# Side chains at the interface of a nanobody and an aldolase

The target is 7,8-dihydroneopterin aldolase from Alteromonadaceae.

Target sequence: MQQIFIEGLSVPTLIGVYDWERTQQTILIMDLLIDADLTQAMTSDDVNHTIDYAAVAECVKEIGAATSFELLEALSKAIVDALCARFPVQKLVLKIEKPGILPDAQKVGIQITHEVRA

Starting nanobody, numbered sequentially rather than by an antibody scheme: QGQLVESGGGLVQPGGSLRLSCADAGDGFSKDTNAWYRQAPGKERELVARIFVNGATNYADFVKGRFTISRDNAKSTLYLQMNSLKPEDTAMYYCARLSARPISLEYWGQGTRVTVSA

Predicted complex (target, then binder):
Amino acid sequence: MQQIFIEGLSVPTLIGVYDWERTQQTILIMDLLIDADLTQAMTSDDVNHTIDYAAVAECVKEIGAATSFELLEALSKAIVDALCARFPVQKLVLKIEKPGILPDAQKVGIQITHEVRA
Amino acid sequence: QGQLVESGGGLVQPGGSLRLSCADAGDGFSKDTNAWYRQAPGKERELVARIFVNGATNYADFVKGRFTISRDNAKSTLYLQMNSLKPEDTAMYYCARLSARPISLEYWGQGTRVTVSA
């Protein structure tokens, strides 16, 4: 079992419930940690045998660009569903950070752990 | 679009078997995730099985080892071997091809009907 990670991915999206949030995109920061069996790629050196992290990043950014959810929870479900439908993910940890919300906190956001059938 | 053509559906008694086929004339068959979905009358469409580019597979929980997804890249054909069929398996079965780049490219067949009745 191996892991691929993407840290600090900038994802523009229309997100939030307030009127000013509905008229402009917010840049969310996302971290992904993906558990998968990459043993075949380690021997073959073939991108078709791994999870292509560039393709993953593009998938996430496409979802952000194409959606206008109010809740981070809904956005996270859409991202998890799209990644699991297209990549052989066994476990995914997705962290989404929304900037500038609480003055006394460095970061606020949501973290989702999804396991594909144990 | 009409790139995906399912076949092999029909009427079968409980406990019986069917093999579904999905022919894909497109050249992208081996480079995308392939899947079978089903939709029973009055129900939402649901995943049955997926096979990813690297050959890994997912199955819905209700499959419980009764179905096997496979594909033949030389023939650009996706298969679903269905054993121990139950009346609850009665549905229209669809094949799909899902692109990772861009994720907006989804290809669906018109479906093949499976009826399981005593």

Every structure and every effect on binding described here is computed, not measured.

## CDR1 and CDR2

Step 1 is T33M+V53H, and the predicted verdict is strongly destabilizing for binding. In the starting binder, Thr33 of CDR1 hydrogen-bonds to the backbone of target Arg86, while Val53 of CDR2 rests against target Asn48. The variant cannot be placed reliably on the target, and this pair does not tell us which substitution is responsible.

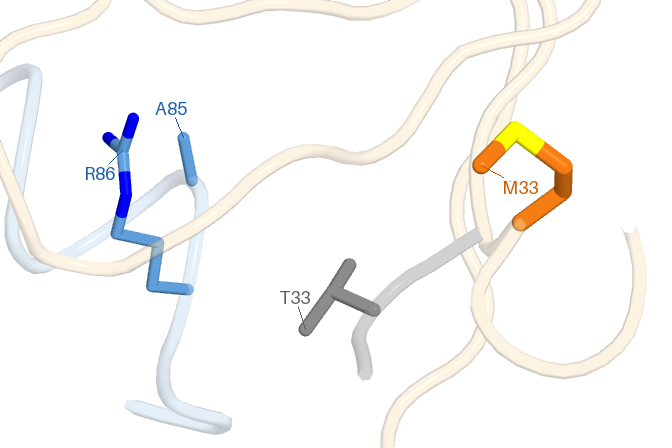
T33M overlaid on the earlier pose near target Ala85 and Arg86, with the old side chain gray, the new one orange and the target blue. Here and below, any dashes link polar atoms that lie close in one sampled model; the description keeps to bonds found in a majority of the models.

Step 2 tries T33N alone, and the modelled complex seems far more loosely bound. No dependable binding geometry emerges. Asparagine can also form hydrogen bonds, so polarity appears insufficient: the bond to the target's Arg86 backbone may need threonine's short reach and precisely placed hydroxyl.

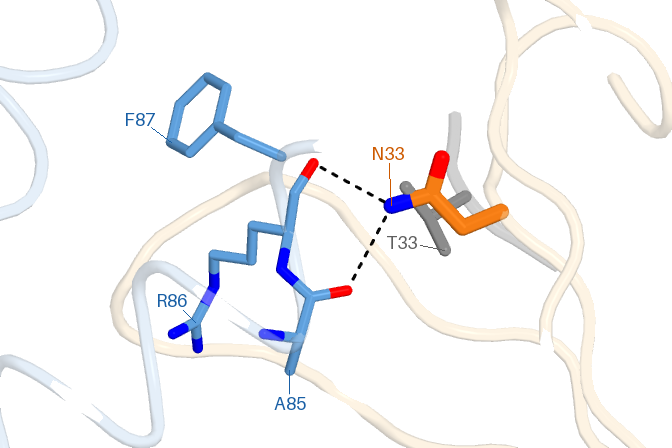
T33N beside target Ala85, Arg86 and Phe87.

Step 3 builds F52V+V53I from the best design so far, still the start, and gives a much weaker predicted binder. The ring of binder Phe52 lies against target Arg86, Phe87 and Pro88. Valine offers much less surface there, while isoleucine adds bulk beside target Asn48. Either could matter, and the variant's placement is uncertain.

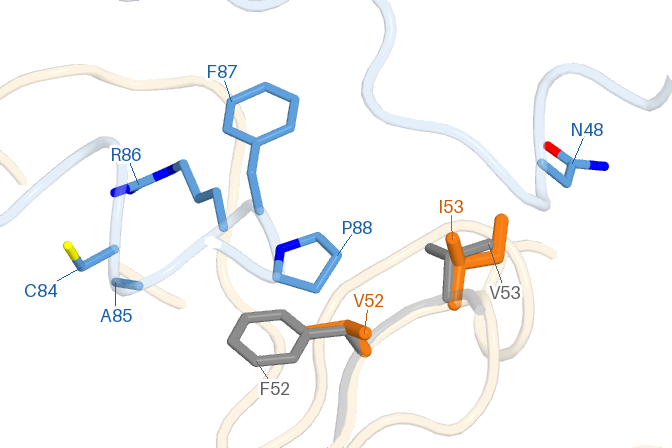
F52V+V53I overlaid on the earlier pose, with target Asn48 and Cys84 through Pro88.

## The loops around target Arg86

With I103W in place at step 4, the binder is expected to hold the target about as well as before. Ile103 in CDR3 sits against target Cys59, Glu62, Ile63 and Arg86, all in helices, and its backbone hydrogen-bonds to Glu62 and Arg86. Tryptophan preserves these interactions and also reaches target Ala82. The extra contact brings no evident benefit, so isoleucine stays.

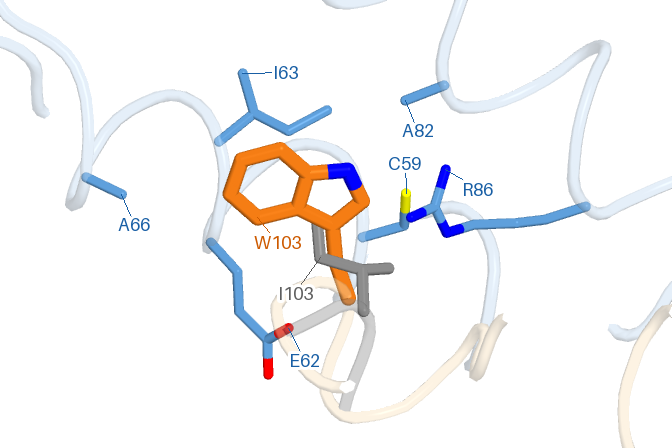
I103W among target Cys59, Glu62, Ile63, Ala82 and Arg86.

As a result of T33Y+N58F in step 5, much predicted affinity is lost. Tyrosine carries its hydroxyl far beyond where binder Thr33 meets the target backbone. Binder Asn58 only grazes target Cys84 and Val116. The variant has no reliable pose, and although step 2 makes position 33 the likelier cause, N58F is never tested separately.

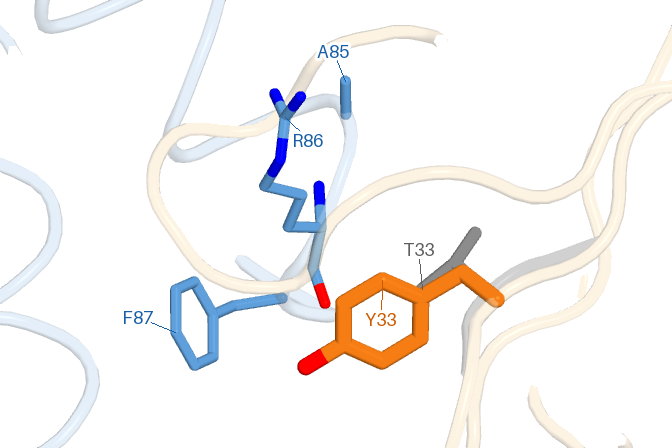
T33Y overlaid on the earlier pose, near target Ala85, Arg86 and Phe87.

The substitution in step 6 is I103V, and the computed verdict is roughly neutral. Valine no longer packs against target Glu62 and Ile63, but it still touches Cys59 and Arg86 and retains the backbone hydrogen bonds. Together with step 4, this suggests that side-chain size matters little here while the backbone stays engaged. The binder keeps Ile103.

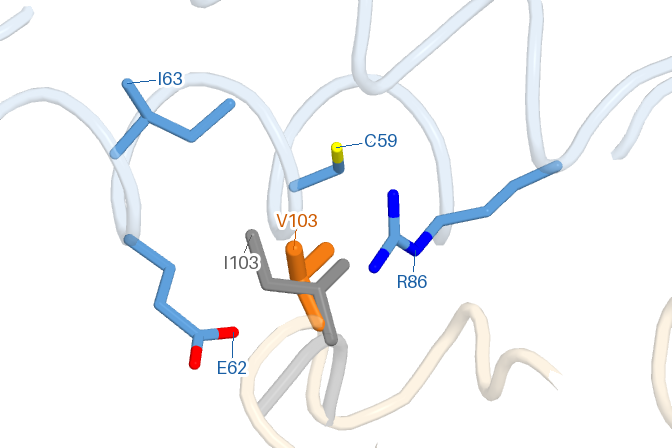
I103V with target Cys59, Glu62, Ile63 and Arg86.

With T33W in step 7, the predicted complex looks much looser. A bulky indole replaces the hydroxyl that bonds to target Arg86, and no trustworthy arrangement is found. Every replacement tried at binder position 33 is larger than threonine, which is consistent with a cramped site beside the target's main chain.

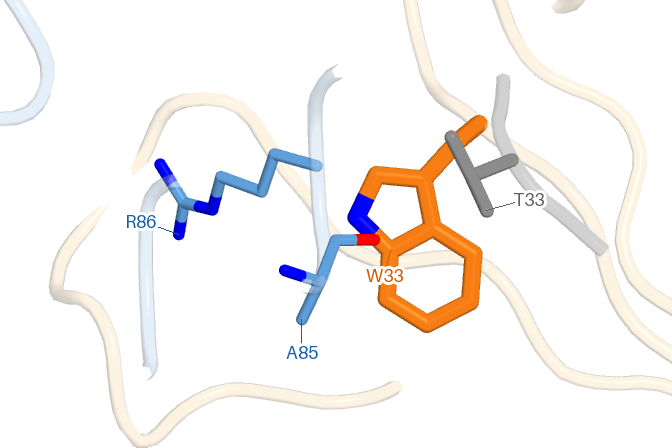
T33W next to target Ala85 and Arg86.

## CDR2 and the target's Ala85 to Pro88 stretch

Step 8 makes F52V alone from the starting design, and it is predicted to be a far weaker binder. Without the ring that covers target Arg86, Phe87 and Pro88, the binder has no well-defined position. This substitution is enough to account for step 3, probably because valine cannot span the place where the target helix runs into a loop.

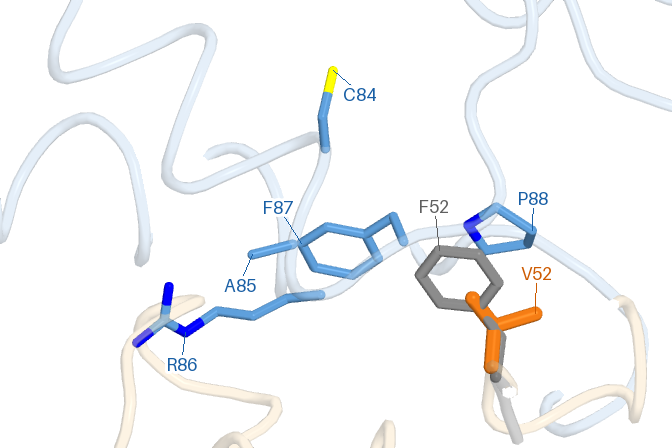
F52V overlaid on the earlier pose, facing target Cys84 through Pro88.

Step 9 puts R50W+N54S in place, and the binder is expected to bind much worse. Originally, binder Arg50 leans on target Ala85, and binder Asn54 touches target His49 and Pro88. A rigid ring might crowd the former site, and a shorter serine might fall short of the latter. The variant's pose is too uncertain to decide.

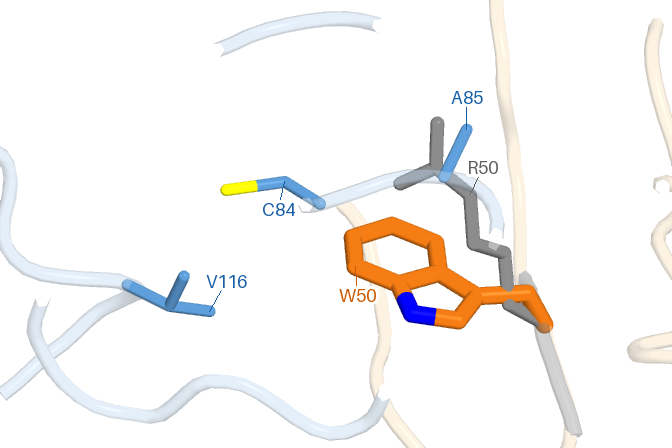
R50W overlaid on the earlier pose, near target Cys84, Ala85 and Val116.

Through A56R in step 10, predicted affinity is neither appreciably gained nor lost. Binder Ala56 only brushes target Pro88, whereas arginine makes fuller contact with it. The cost of ordering a long, flexible side chain may offset that packing, and the substitution is not retained.

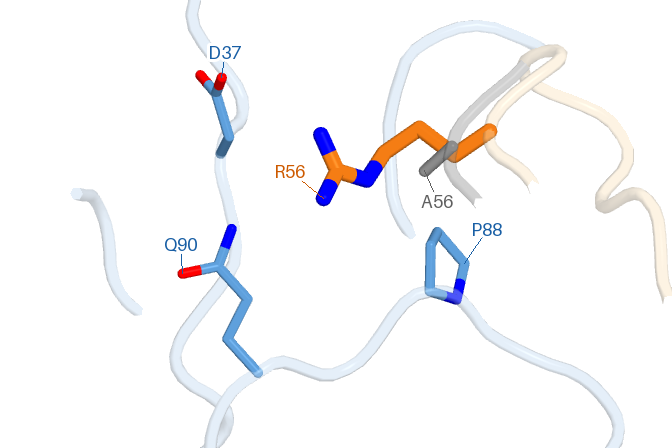
A56R with target Asp37, Pro88 and Gln90.

Step 11 introduces R50Y, which is computed to be strongly destabilizing for binding. Binder Arg50 contacts target Ala85 without forming a salt bridge to the target, yet the tyrosine variant cannot be positioned with confidence. That modest contact does not fully explain so large an effect. Arginine's flexibility may allow a fit that a stiff ring cannot achieve.

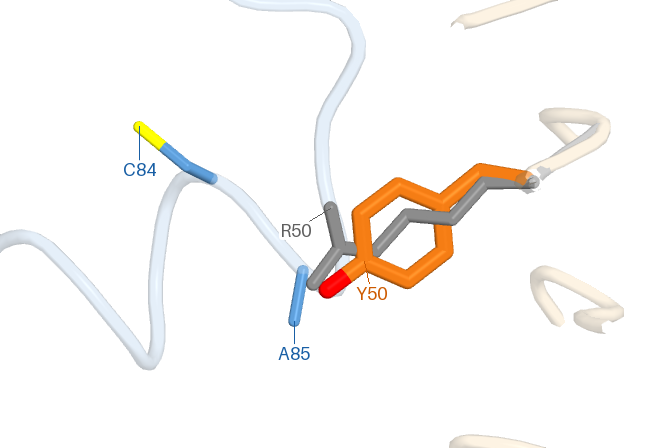
R50Y overlaid on the earlier pose, beside target Cys84 and Ala85.

## The target's acidic patch and its Phe87 to Pro88 loop

With D32N+R101Y in step 12, the modelled complex seems more loosely bound. Binder position 32 makes no lasting target contact as either residue. Arg101 in CDR3, however, forms salt bridges with target Asp52 and Glu58 and lies along Ala54 and Ala55. Tyrosine touches target Glu58 and Glu62 but has no positive charge to offer them, so the lost salt bridges are the likely cause.

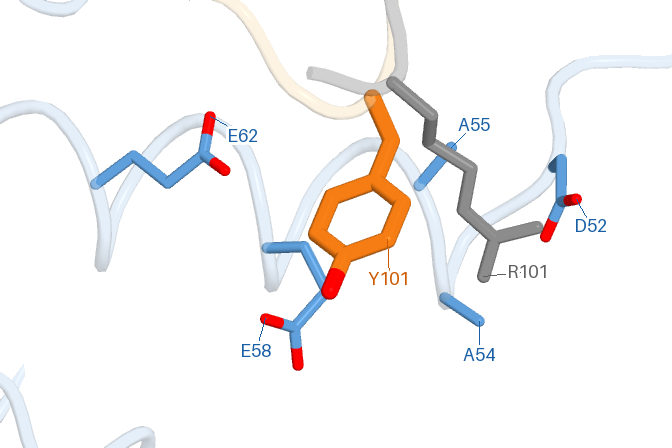
R101Y among target Asp52, Ala54, Ala55, Glu58 and Glu62.

Step 13 builds A100F+R101L, again from the start, and yields a weaker predicted binder. Binder Phe100 keeps alanine's contact with target Phe87 and adds Ala55. Binder Leu101 merely rests against target Glu58, with the salt bridges gone. Steps 12 and 13 both point to a need for positive charge at 101, although neither isolates it.

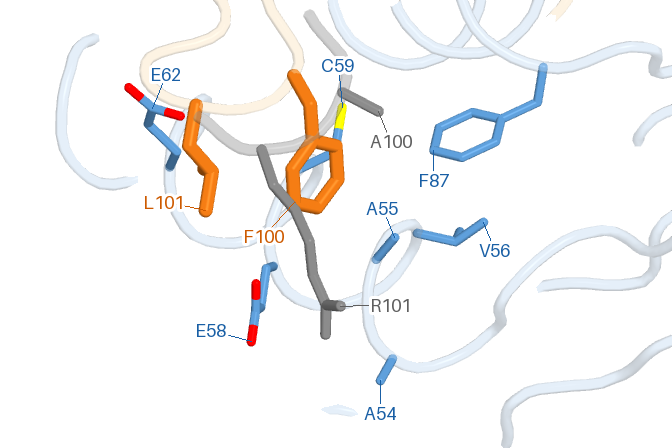
A100F+R101L with target residues including Ala55, Glu58 and Phe87.

With A100L in place at step 14, the binder is expected to bind better. Alanine reaches only target Phe87, while leucine contacts Arg86 too, and binder Thr33 now also packs against Arg86. Leucine plausibly suits the nonpolar surface offered by a phenyl ring and the hydrocarbon part of an arginine. This variant becomes the best design so far.

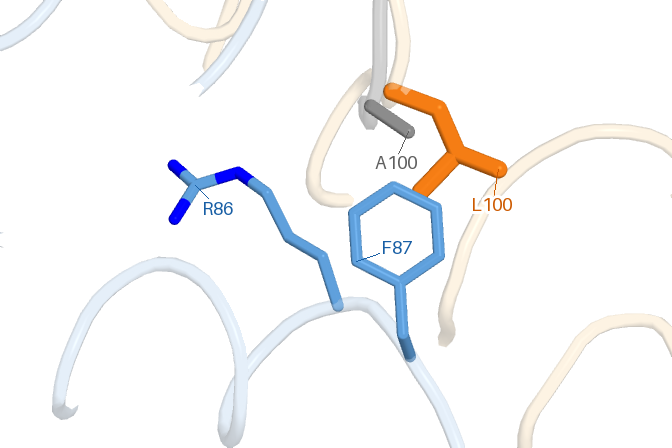
A100L against target Arg86 and Phe87.

Step 15 adds A56L to that design, and predicted affinity is lost as a result. Leucine turns a glancing contact with target Pro88 into a fuller one. Binder Leu98 also gains contact with target Ala85, and binder Arg101 with target Ala54. These contacts do not explain the decline, but as in step 10, more packing here is no assurance of improvement. Ala56 stays.

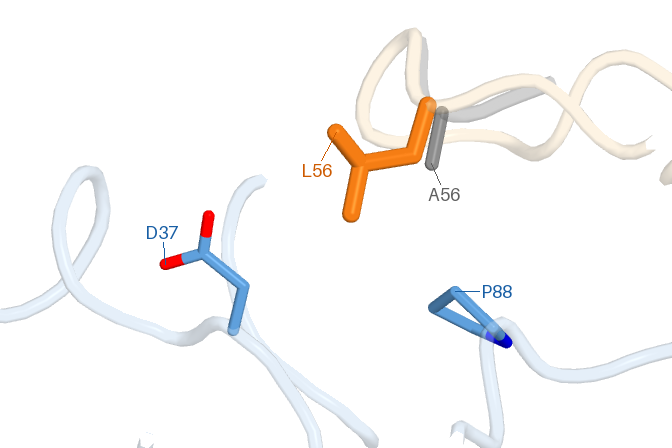
A56L near target Asp37 and Pro88.

## CDR3 and CDR2 along the target helices

Step 16 is S99P+P102R, and the predicted verdict is stabilizing for binding. Binder Pro99 preserves serine's backbone hydrogen bond to target Arg86. Where binder Pro102 scarcely meets target Glu62, Arg102 bonds to it through the backbone, with no salt bridge. Adding proline may stiffen the loop at 99, while removing it frees a backbone NH at 102. Their contributions cannot be separated, and both are carried forward with A100L.

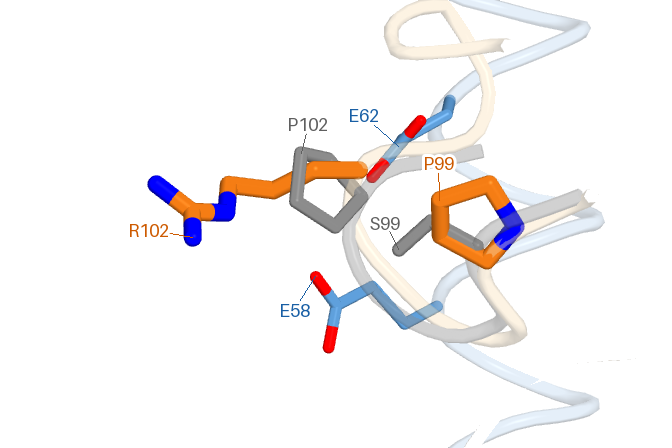
S99P+P102R with target Glu58 and Glu62.

With I103P in step 17, the modelled complex seems more tightly bound still. Proline keeps the packing against target Cys59, Glu62 and Ile63 and the backbone bond to Arg86, though it no longer packs against Arg86. Target Glu62 loses its bonds to the binder backbone at 102 and 103, and instead bonds to the backbone and side chain of binder Ser104. Proline has no backbone NH to donate, and its ring may shape the loop to present that serine. I103P joins the best design so far.

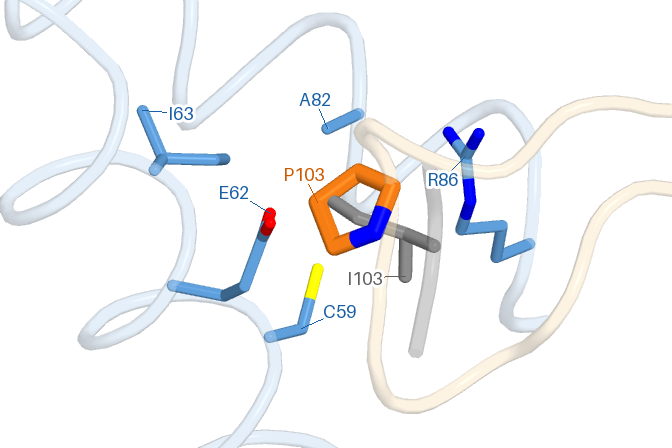
I103P among target Cys59, Glu62, Ile63, Ala82 and Arg86.

Step 18 builds R50W from that design, and it is a much weaker predicted binder. With tryptophan replacing the arginine beside target Ala85, no convincing pose is found. The result echoes steps 9 and 11 and suggests that this site accommodates large aromatic rings poorly, so the binder keeps Arg50.

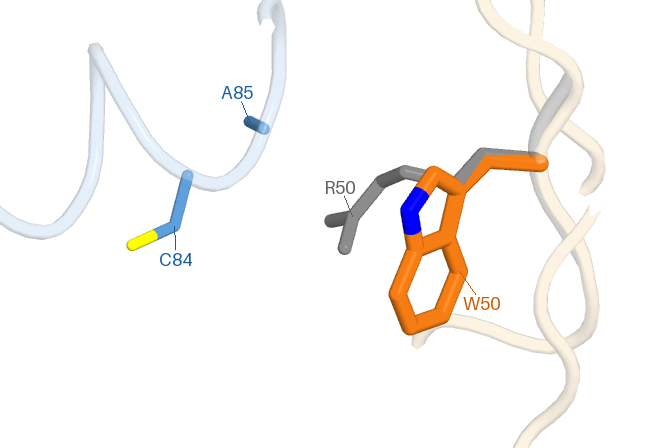
R50W overlaid on the earlier pose, next to target Cys84 and Ala85.

## The whole interface

The best design overall comes from step 17 and carries S99P+A100L+P102R+I103P, all in CDR3. It is predicted to bind far better than the start, and its interface is modelled with confidence.

Final sequence: QGQLVESGGGLVQPGGSLRLSCADAGDGFSKDTNAWYRQAPGKERELVARIFVNGATNYADFVKGRFTISRDNAKSTLYLQMNSLKPEDTAMYYCARLPLRRPSLEYWGQGTRVTVSA

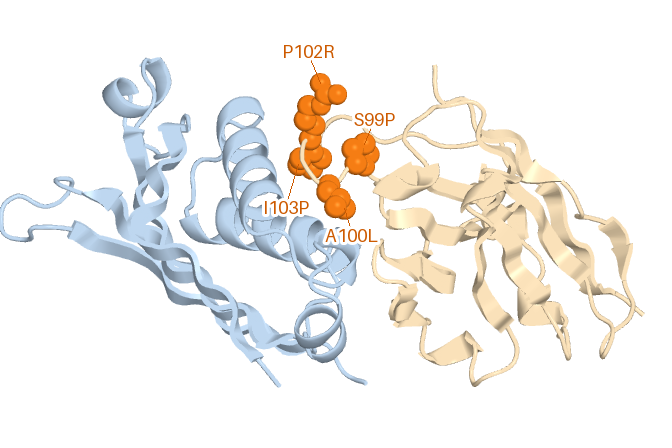
The final complex, with the target pale blue, the binder pale orange and the side chains of S99P+A100L+P102R+I103P as orange spheres.

The predictions favor a binder that surrounds target Arg86. Binder Thr33 bonds to its backbone, Glu106 pairs with its charge, the backbones of Pro99 and Pro103 hydrogen-bond to it, and Phe52, Leu98 and Leu100 pack around it. Single substitutions support a small hydroxyl-bearing threonine at binder position 33, a flexible arginine at 50, a broad aromatic ring at 52 and a hydrophobic leucine at 100.

Along the target's acidic surface, the predictions appear to favor a positive side chain at binder position 101, facing target Asp52 and Glu58. They also favor Pro99 and Arg102 as a pair, and proline at 103, with binder Ser104 engaging target Glu62. At 103, backbone shape seems to count for more than side-chain size.

They argue against larger residues at binder position 33, bulky aromatics at 50, shrinking Phe52 to valine and, less directly, removing the charge at 101. Enlarging binder Ala56 brings no predicted gain with arginine and a loss with leucine, so that position is best left small.